Researcher: The target is the xylose isomerase domain protein TIM barrel from Fervidobacterium.

Target sequence: MKRAERQLIGTTSWLVPGTYYENARLVAQLVDFVELLVYTWDSDTFDLFEREIGKLRTLSENYGLKYSIHLPTDSLKNVGSVLNYFDGKLPVVNYVLHPYDGEEFYDLLNGDFGGRISVENLKEKVVNFKRTVFDIGHHLLGVKVDDAFLSNVVELHVMGIENGKDHRKLNLETLEQMYSILGDRMYEIEYVCFEIFDLNDLIDSLKLWKAFKKVKLYAR

Starting nanobody, numbered sequentially: QVQLQESGGGLVQAGGSLRLSCAASGTNLSFKTAGWYRQAPGKERELVASIYPGDRTEYADSVKGRFTISRDNAKNTVYLQMNSLKPEDTAVYYCAVAVFNLRLTLSNVNYWGQGTQVTVSS

A model of the two together, with the target as the first chain:
Amino acid sequence: MKRAERQLIGTTSWLVPGTYYENARLVAQLVDFVELLVYTWDSDTFDLFEREIGKLRTLSENYGLKYSIHLPTDSLKNVGSVLNYFDGKLPVVNYVLHPYDGEEFYDLLNGDFGGRISVENLKEKVVNFKRTVFDIGHHLLGVKVDDAFLSNVVELHVMGIENGKDHRKLNLETLEQMYSILGDRMYEIEYVCFEIFDLNDLIDSLKLWKAFKKVKLYAR
Amino acid sequence: QVQLQESGGGLVQAGGSLRLSCAASGTNLSFKTAGWYRQAPGKERELVASIYPGDRTEYADSVKGRFTISRDNAKNTVYLQMNSLKPEDTAVYYCAVAVFNLRLTLSNVNYWGQGTQVTVSS
């Protein structure tokens, strides 16, 4: 019963040195989705996915694993190539897009994929859209999002912040700051991606996320 | 056409420092594992240091605390800062790049530089 009414928990494809499949396999029974970090689209990346796409689909068939795609950050051409490549190949729940300058960015958002794309806040820039990704690290370390952005959030990027650095193991300070921003909605947002690049830190962070929920929702 | 161009090698006295650079064209080092190998005369090529996407680093035991790998994404360049150099650090140093977030091994390096000589005199 993992429908839209239940929050889906995920992580990225950067937990260990290895391929997309090697990372996804490690967590296929631990999380609901893996966000594949497809930051560029060159011939090497294409060839890797050609070798692995069937294995990624098999993880979905065997464990119910879903995927999110972090779209390229280097060009809108590569964004388009990745959107077209993954369409119909995997159970993709969200496409995460960094803002780009220029009208082509908005043309993309108004096109066929716009209902499946979510726009992420950056440390240097915030662009609103009807579907957004809220990154707590970018918010705390950079430009703050406003209430309009927060009202459209469909995915959280979650990590710990320590000594001015993001992508750390989740901690209570960061969780309290998230809760002060989102309140109970923190546990109602459809997708939560843990942007933590160490398997043991991810496991510890998942435990802390669950424990914090119990304190905030049941201690009232 | 991927090219890796090393620079910064040379002759240095024991205890000195050098900074090696590896400038890449035709590939974006920000999203790939990059690193340095070295090969001394009569020895096998050995991994010295790696930097992964997301800036995780790993070092050979023989250089820990003396060498630092770093990356400048704006210049598409990987650096090896080599301090407290010893005669046994004398070798040809090679820049290496693997696809994606792979651990560097001799069999999975996709691109090699031409090498730069480092000579440490006693």
């Amino acid at each position: 019963m993992k429908r839209a009414e239940r929050q889906l928990i995920g992580t990225t494809s950067w937990l260990v040195p290895g391929t997309y499949y090697e990372n996804a396999r490690l967590v296929a029974q631990l999380v609901d989705f893996v966000e594949l970090l497809v930051y560029t689209w060159d011939s090497d990346t294409f060839d890797l996915f050609e070798r692995e796409i069937g294995k990624l689909r098999t993880l979905s068939e065997n464990y119910g694993l879903k995927y999110s795609i972090h779209l390229p950050t280097d060009s809108l051409k590569n964004v388009g190539s990745v959107l077209n490549y993954f369409d119909g190949k995997l159970p993709v729940v969200n496409y995460v897009l960094h803002p780009y300058d220029g009208e082509e960015f908005y043309d993309l958002l108004n096109g066929d994929f716009g209902g499946r794309i979510s726009v992420e806040n950056l440390k240097e820039k915030v662009v609103n859209f009807k579907r957004t990704v809220f990154d707590i690290g970018h918010h705390l370390l950079g430009v703050k999002v406003d209430d309009a952005f927060l009202s459209n959030v469909v995915e959280l990027h979650v990590m710990g912040i320590e000594n001015g650095k993001d992508h750390r193991k989740l901690n209570l300070e960061t969780l309290e700051q998230m809760y002060s921003i989102l309140g109970d909605r923190m546990y109602e947002i459809e997708y939560v991606c843990f942007e933590i690049f160490d398997l043991n830190d991810l496991i510890d962070s998942l435990k802390l996320w669950k424990a914090f929920k119990k304190v905030k929702l049941y201690a009232r | 056409q991927v090219q890796l161009q090393e620079s910064g090698g040379g002759l240095v006295q024991a205890g000195g420092s050098l900074r090696l650079s590896c400038a890449a064209s035709g590939t974006n080092l920000s999203f790939k594992t990059a690193g340095w190998y070295r090969q001394a005369p009569g020895k096998e090529r050995e991994l010295v240091a790696s930097i992964y996407p997301g800036d995780r680093t790993e070092y050979a035991d023989s250089v820990k605390g003396r060498f630092t790998i770093s990356r400048d994404n704006a210049k598409n360049t990987v650096y090896l800062q080599m301090n407290s150099l010893k005669p046994e650090d004398t070798a040809v140093y090679y820049c290496a790049v693997a696809v994606f977030n792979l651990r560097l091994t001799l069999s999975n390096v996709n691109y090699w530089g031409q090498g730069t000589q480092v000579t440490v005199s006693s």

Modeller: Every structure and outcome here is computed, and none has been checked by experiment.

Researcher: The first round is Y111R, in the binder's CDR3, where the tyrosine hydrogen-bonds to target D44. What happens?

Modeller: It is predicted to be tolerated, with no real gain, so the starting sequence remains the working design. Despite its opposite charge, arginine only grazes D44. Binder N110 picks up a hydrogen bond to D44, which may compensate.

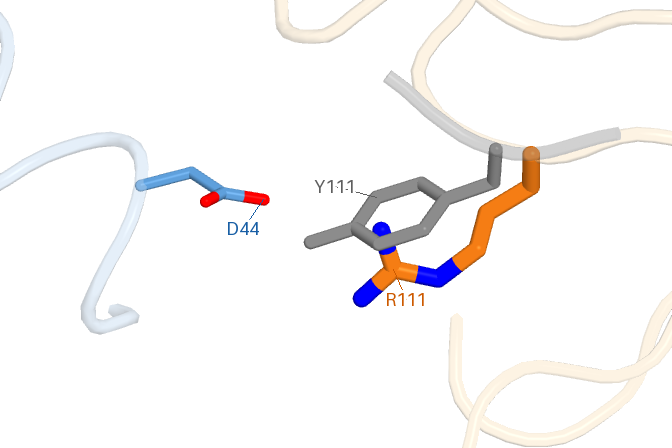
Y111R beside target D44, with the old side chain gray, the new one orange and target residues blue. Throughout, dashed lines are the polar contacts of just the one model drawn; the text counts only contacts that most of the models share.

Researcher: What about F100L? This CDR3 ring lies against target W14, G18, T19, Y20 and L48.

Modeller: Computed binding goes down sharply, and we keep phenylalanine. The binder cannot be placed reliably. Leucine probably covers less of that surface and offers no polar bonds in exchange.

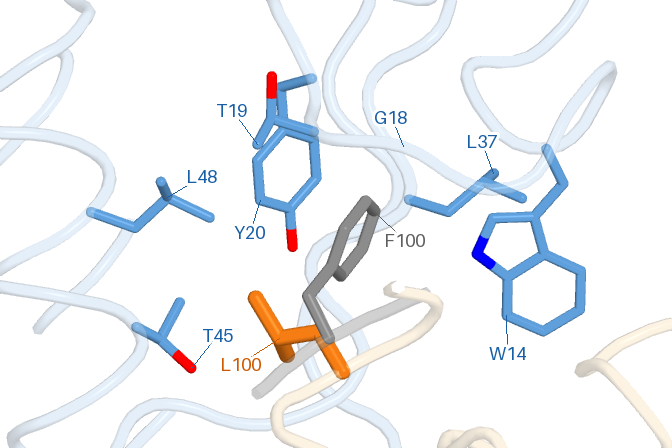
F100L among target W14, G18, T19, Y20, L37, T45 and L48.

Researcher: Nearby, binder L102 rests on target G18 and T19. How does L102F do?

Modeller: It is expected to reduce affinity greatly, so leucine stays. With no trustworthy pose to inspect, I can only infer that a rigid ring fits poorly against this target loop.

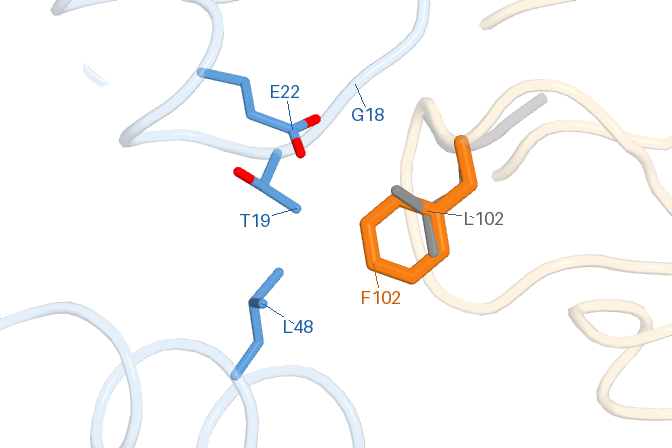
L102F with target G18, T19, E22 and L48.

Researcher: Take Y52R/Y111F. Y52, in CDR2, sits against target P17, and Y111 has its hydrogen bond to D44.

Modeller: The pair is about level by the score and is not adopted. R52 still contacts P17, F111 leans on D44, and binder N110 again hydrogen-bonds to D44. Neither tyrosine hydroxyl appears essential.

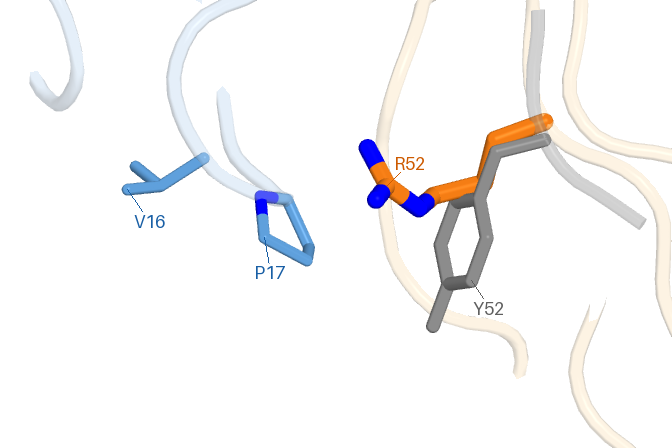
Y52R near target V16 and P17.

Researcher: And Y52G/N101A? Besides Y52's contact with P17, this involves CDR3's N101, which touches target W14 and hydrogen-bonds to the backbone of V16 and, through its own backbone, G18.

Modeller: That variant is predicted to bind far more weakly and is dropped. No convincing pose emerges. Trimming both side chains probably removes too much grip on the target loop, though I cannot divide the blame.

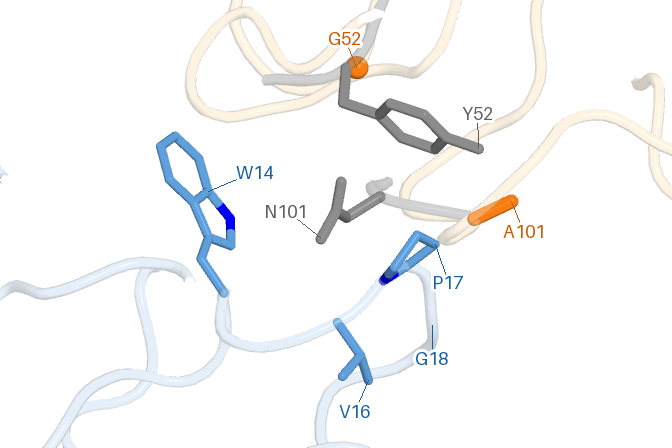
Y52G/N101A laid onto the working design's pose, with target W14, V16, P17 and G18.

Researcher: Now N101R/R103E, both in CDR3. N101 holds that same loop, and R103 lies on target P17.

Modeller: Computed binding hardly moves, and the working design stands. R101 hydrogen-bonds to the backbone of W14 and V16 and keeps the G18 backbone bond, while E103 scarcely reaches P17. Arginine, also a hydrogen-bond donor, seems able to do the asparagine's job.

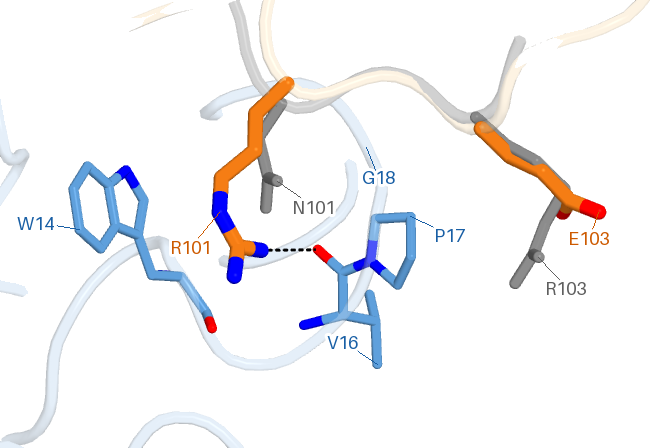
N101R/R103E along target W14, V16, P17 and G18.

Researcher: How about G54L/Y111D? G54, in CDR2, just brushes target W14, and Y111 bonds to D44.

Modeller: This is expected to enhance affinity, and both mutations enter the working design. L54 nestles against target W14 and F197, while binder V99 gains contact with T45 and L48. D111 puts a negative charge near D44, which should be unfavorable. The added hydrophobic packing is the likelier benefit, but neither mutation is tested alone.

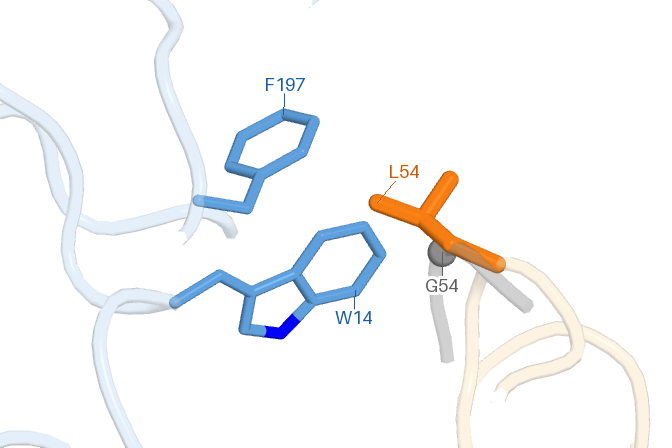
G54L with target W14 and F197.

Researcher: Consider F31L/F100Y. F31, in CDR1, contacts target Y39 and T40, and F100 now touches S13, W14, T19 and Y20.

Modeller: The combination is predicted to be tolerated but no better, so we leave it. L31 keeps both contacts, and Y100 retains the ring's packing while adding hydrogen bonds to S13 and W14. Binder K32 loses a salt bridge to D44, which may offset those bonds.

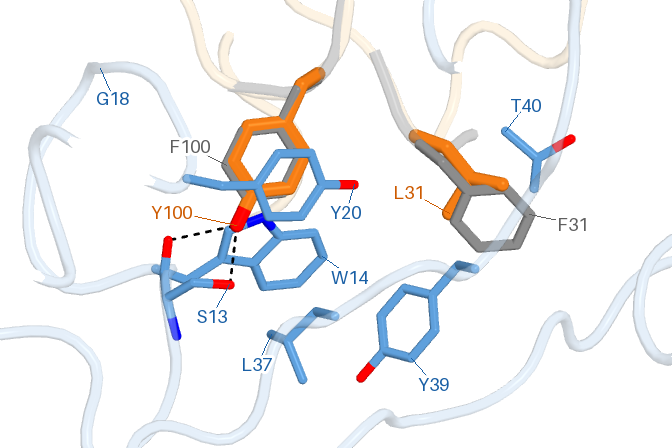
F31L/F100Y with target S13, W14, G18, Y20, L37, Y39 and T40.

Researcher: What does K32R/D111Y do? K32, in CDR1, forms salt bridges with target D42 and D44, and D111 sits near D44's like charge.

Modeller: Computed binding goes up, and this becomes the working design. R32 keeps both salt bridges and also presses against D44. The restored Y111 hydrogen-bonds to D44 and rests on it. Better packing and relief of repulsion could both contribute.

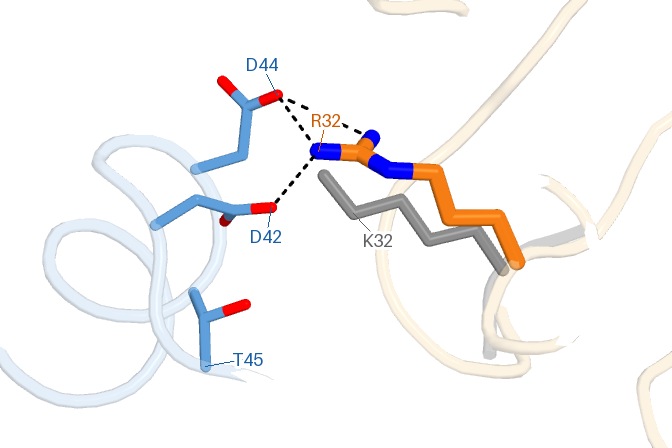
K32R facing target D42, D44 and T45.

Researcher: Next is T27R/L54W. T27, in CDR1, makes a glancing contact with target D42, and L54 lies on W14 and F197.

Modeller: Predicted affinity is essentially unchanged, so neither is kept. R27 forms salt bridges with D42 and D44, and W54 extends its contacts to V16 and P17. Meanwhile, binder V99 loses D44 and L48, so the gains may be cancelled by looser packing elsewhere.

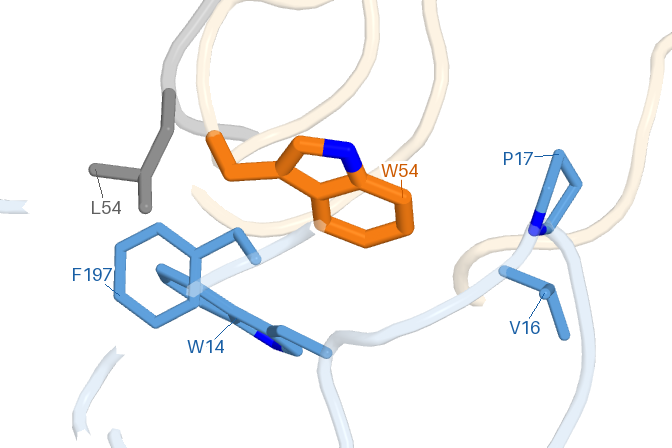
L54W with target W14, V16, P17 and F197.

Researcher: What about R56D? This CDR2 arginine now hydrogen-bonds to the backbone of target L15 and F197 and touches P17.

Modeller: It is inferior by the score, and arginine stays. D56 makes no lasting contact with the target. Aspartate is short and cannot donate hydrogen bonds to backbone carbonyls, which probably explains the loss.

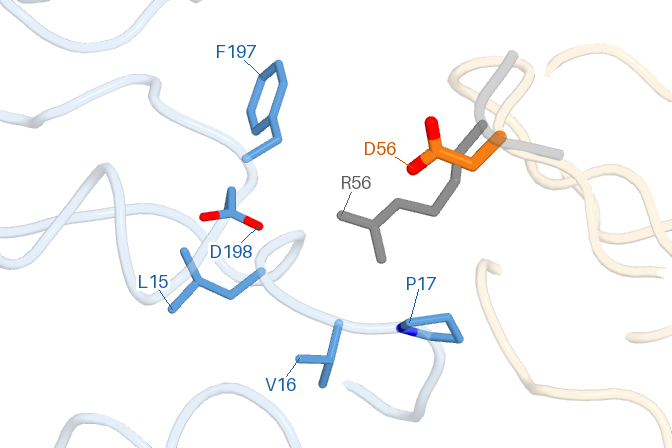
R56D near target L15, V16, P17, F197 and D198.

Researcher: In CDR3, N110 sits against target D44. How does N110F fare?

Modeller: It is predicted to be severely damaging and is discarded. The binding pose becomes uncertain. A bulky nonpolar ring may crowd the charged D44 or disturb CDR3, but there are no dependable contacts to settle it.

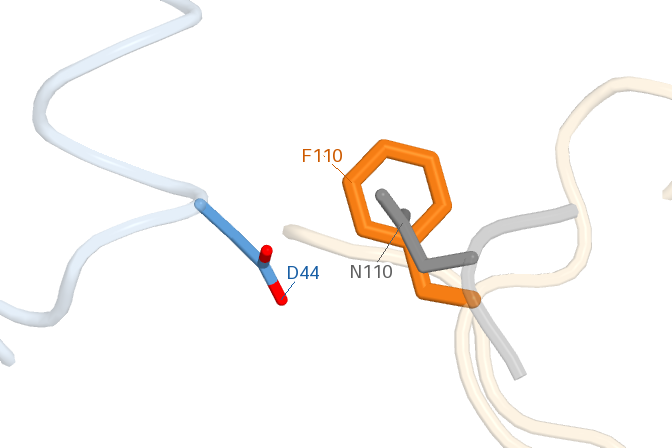
N110F beside target D44.

Researcher: And L102W, where the leucine currently rests on target T19?

Modeller: Computed binding goes down steeply, so L102 is retained. Tryptophan touches G18 and T19, but binder V99 loses L48, F100 loses S13, and Y111 stops packing against D44. Together with L102F, this suggests that an aromatic ring here unsettles the rest of CDR3.

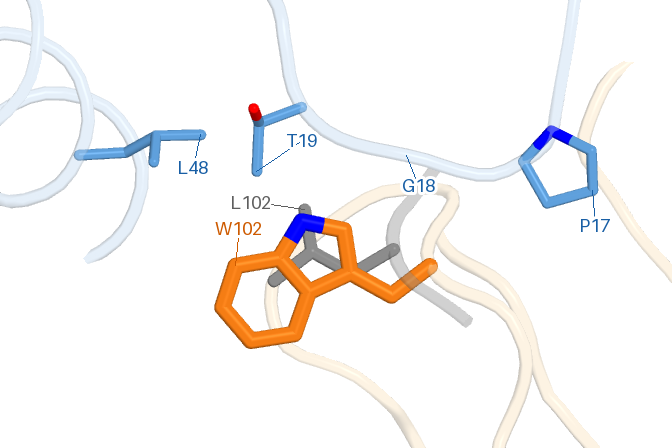
L102W with target P17, G18, T19 and L48.

Researcher: What happens with F100N? The phenylalanine is against target S13, W14, T19 and Y20.

Modeller: This variant is predicted to bind more tightly and becomes the working design. The pose shifts, and N100 hydrogen-bonds to target T45 and the backbone of Y39 and T40. Binder Y52 and R56 gain contact with W14, while F31 exchanges Y39 for D74. The amide seems to support a different fit, using bonds that leucine cannot make.

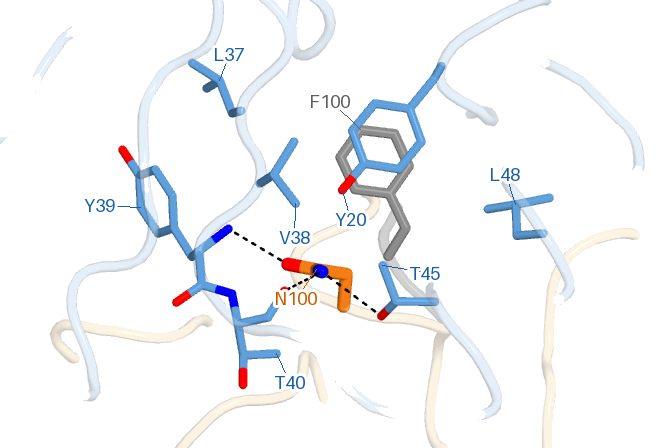
F100N among target Y20, L37, V38, Y39, T40, T45 and L48.

Researcher: Which design comes out best overall?

Modeller: The one carrying K32R/G54L/F100N, with Y111 as it began. It is far superior to the start by the score, and its modelled interface is confident.

Final sequence: QVQLQESGGGLVQAGGSLRLSCAASGTNLSFRTAGWYRQAPGKERELVASIYPLDRTEYADSVKGRFTISRDNAKNTVYLQMNSLKPEDTAVYYCAVAVNNLRLTLSNVNYWGQGTQVTVSS

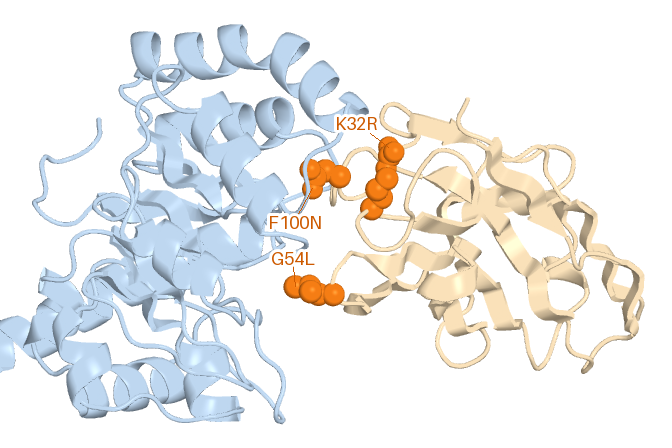
The final complex, with the target pale blue, the binder pale orange and side chains that differ from the start as orange spheres.

Researcher: What does this target want from a binder?

Modeller: The predictions favor a positive side chain at binder position 32, facing target D42 and D44. Binder N110 and Y111 also contact D44, and V99 packs against D44, T45 and L48. Position 111 is fairly forgiving, and extra positive charge there or at 27 brings no evident gain.

CDR3 carries much of the final interface, largely through hydrogen bonds to the target's backbone. Binder N100 bonds to Y39 and T40, N101 to W14 and L37, and R103 to W14, L15, G18 and F197. Polar side chains suit these positions, although an aromatic at 100 serves in the earlier pose. Position 102 favors leucine, against target T19 and Y20.

In CDR2, Y52 and R56 cover target W14, with R56 also reaching F197. L54 arrives with a predicted improvement but is not among the final pose's main contacts.

The predictions argue against aromatics at 102, phenylalanine at 110, leucine at 100, aspartate at 56, and trimming 52 and 101 together.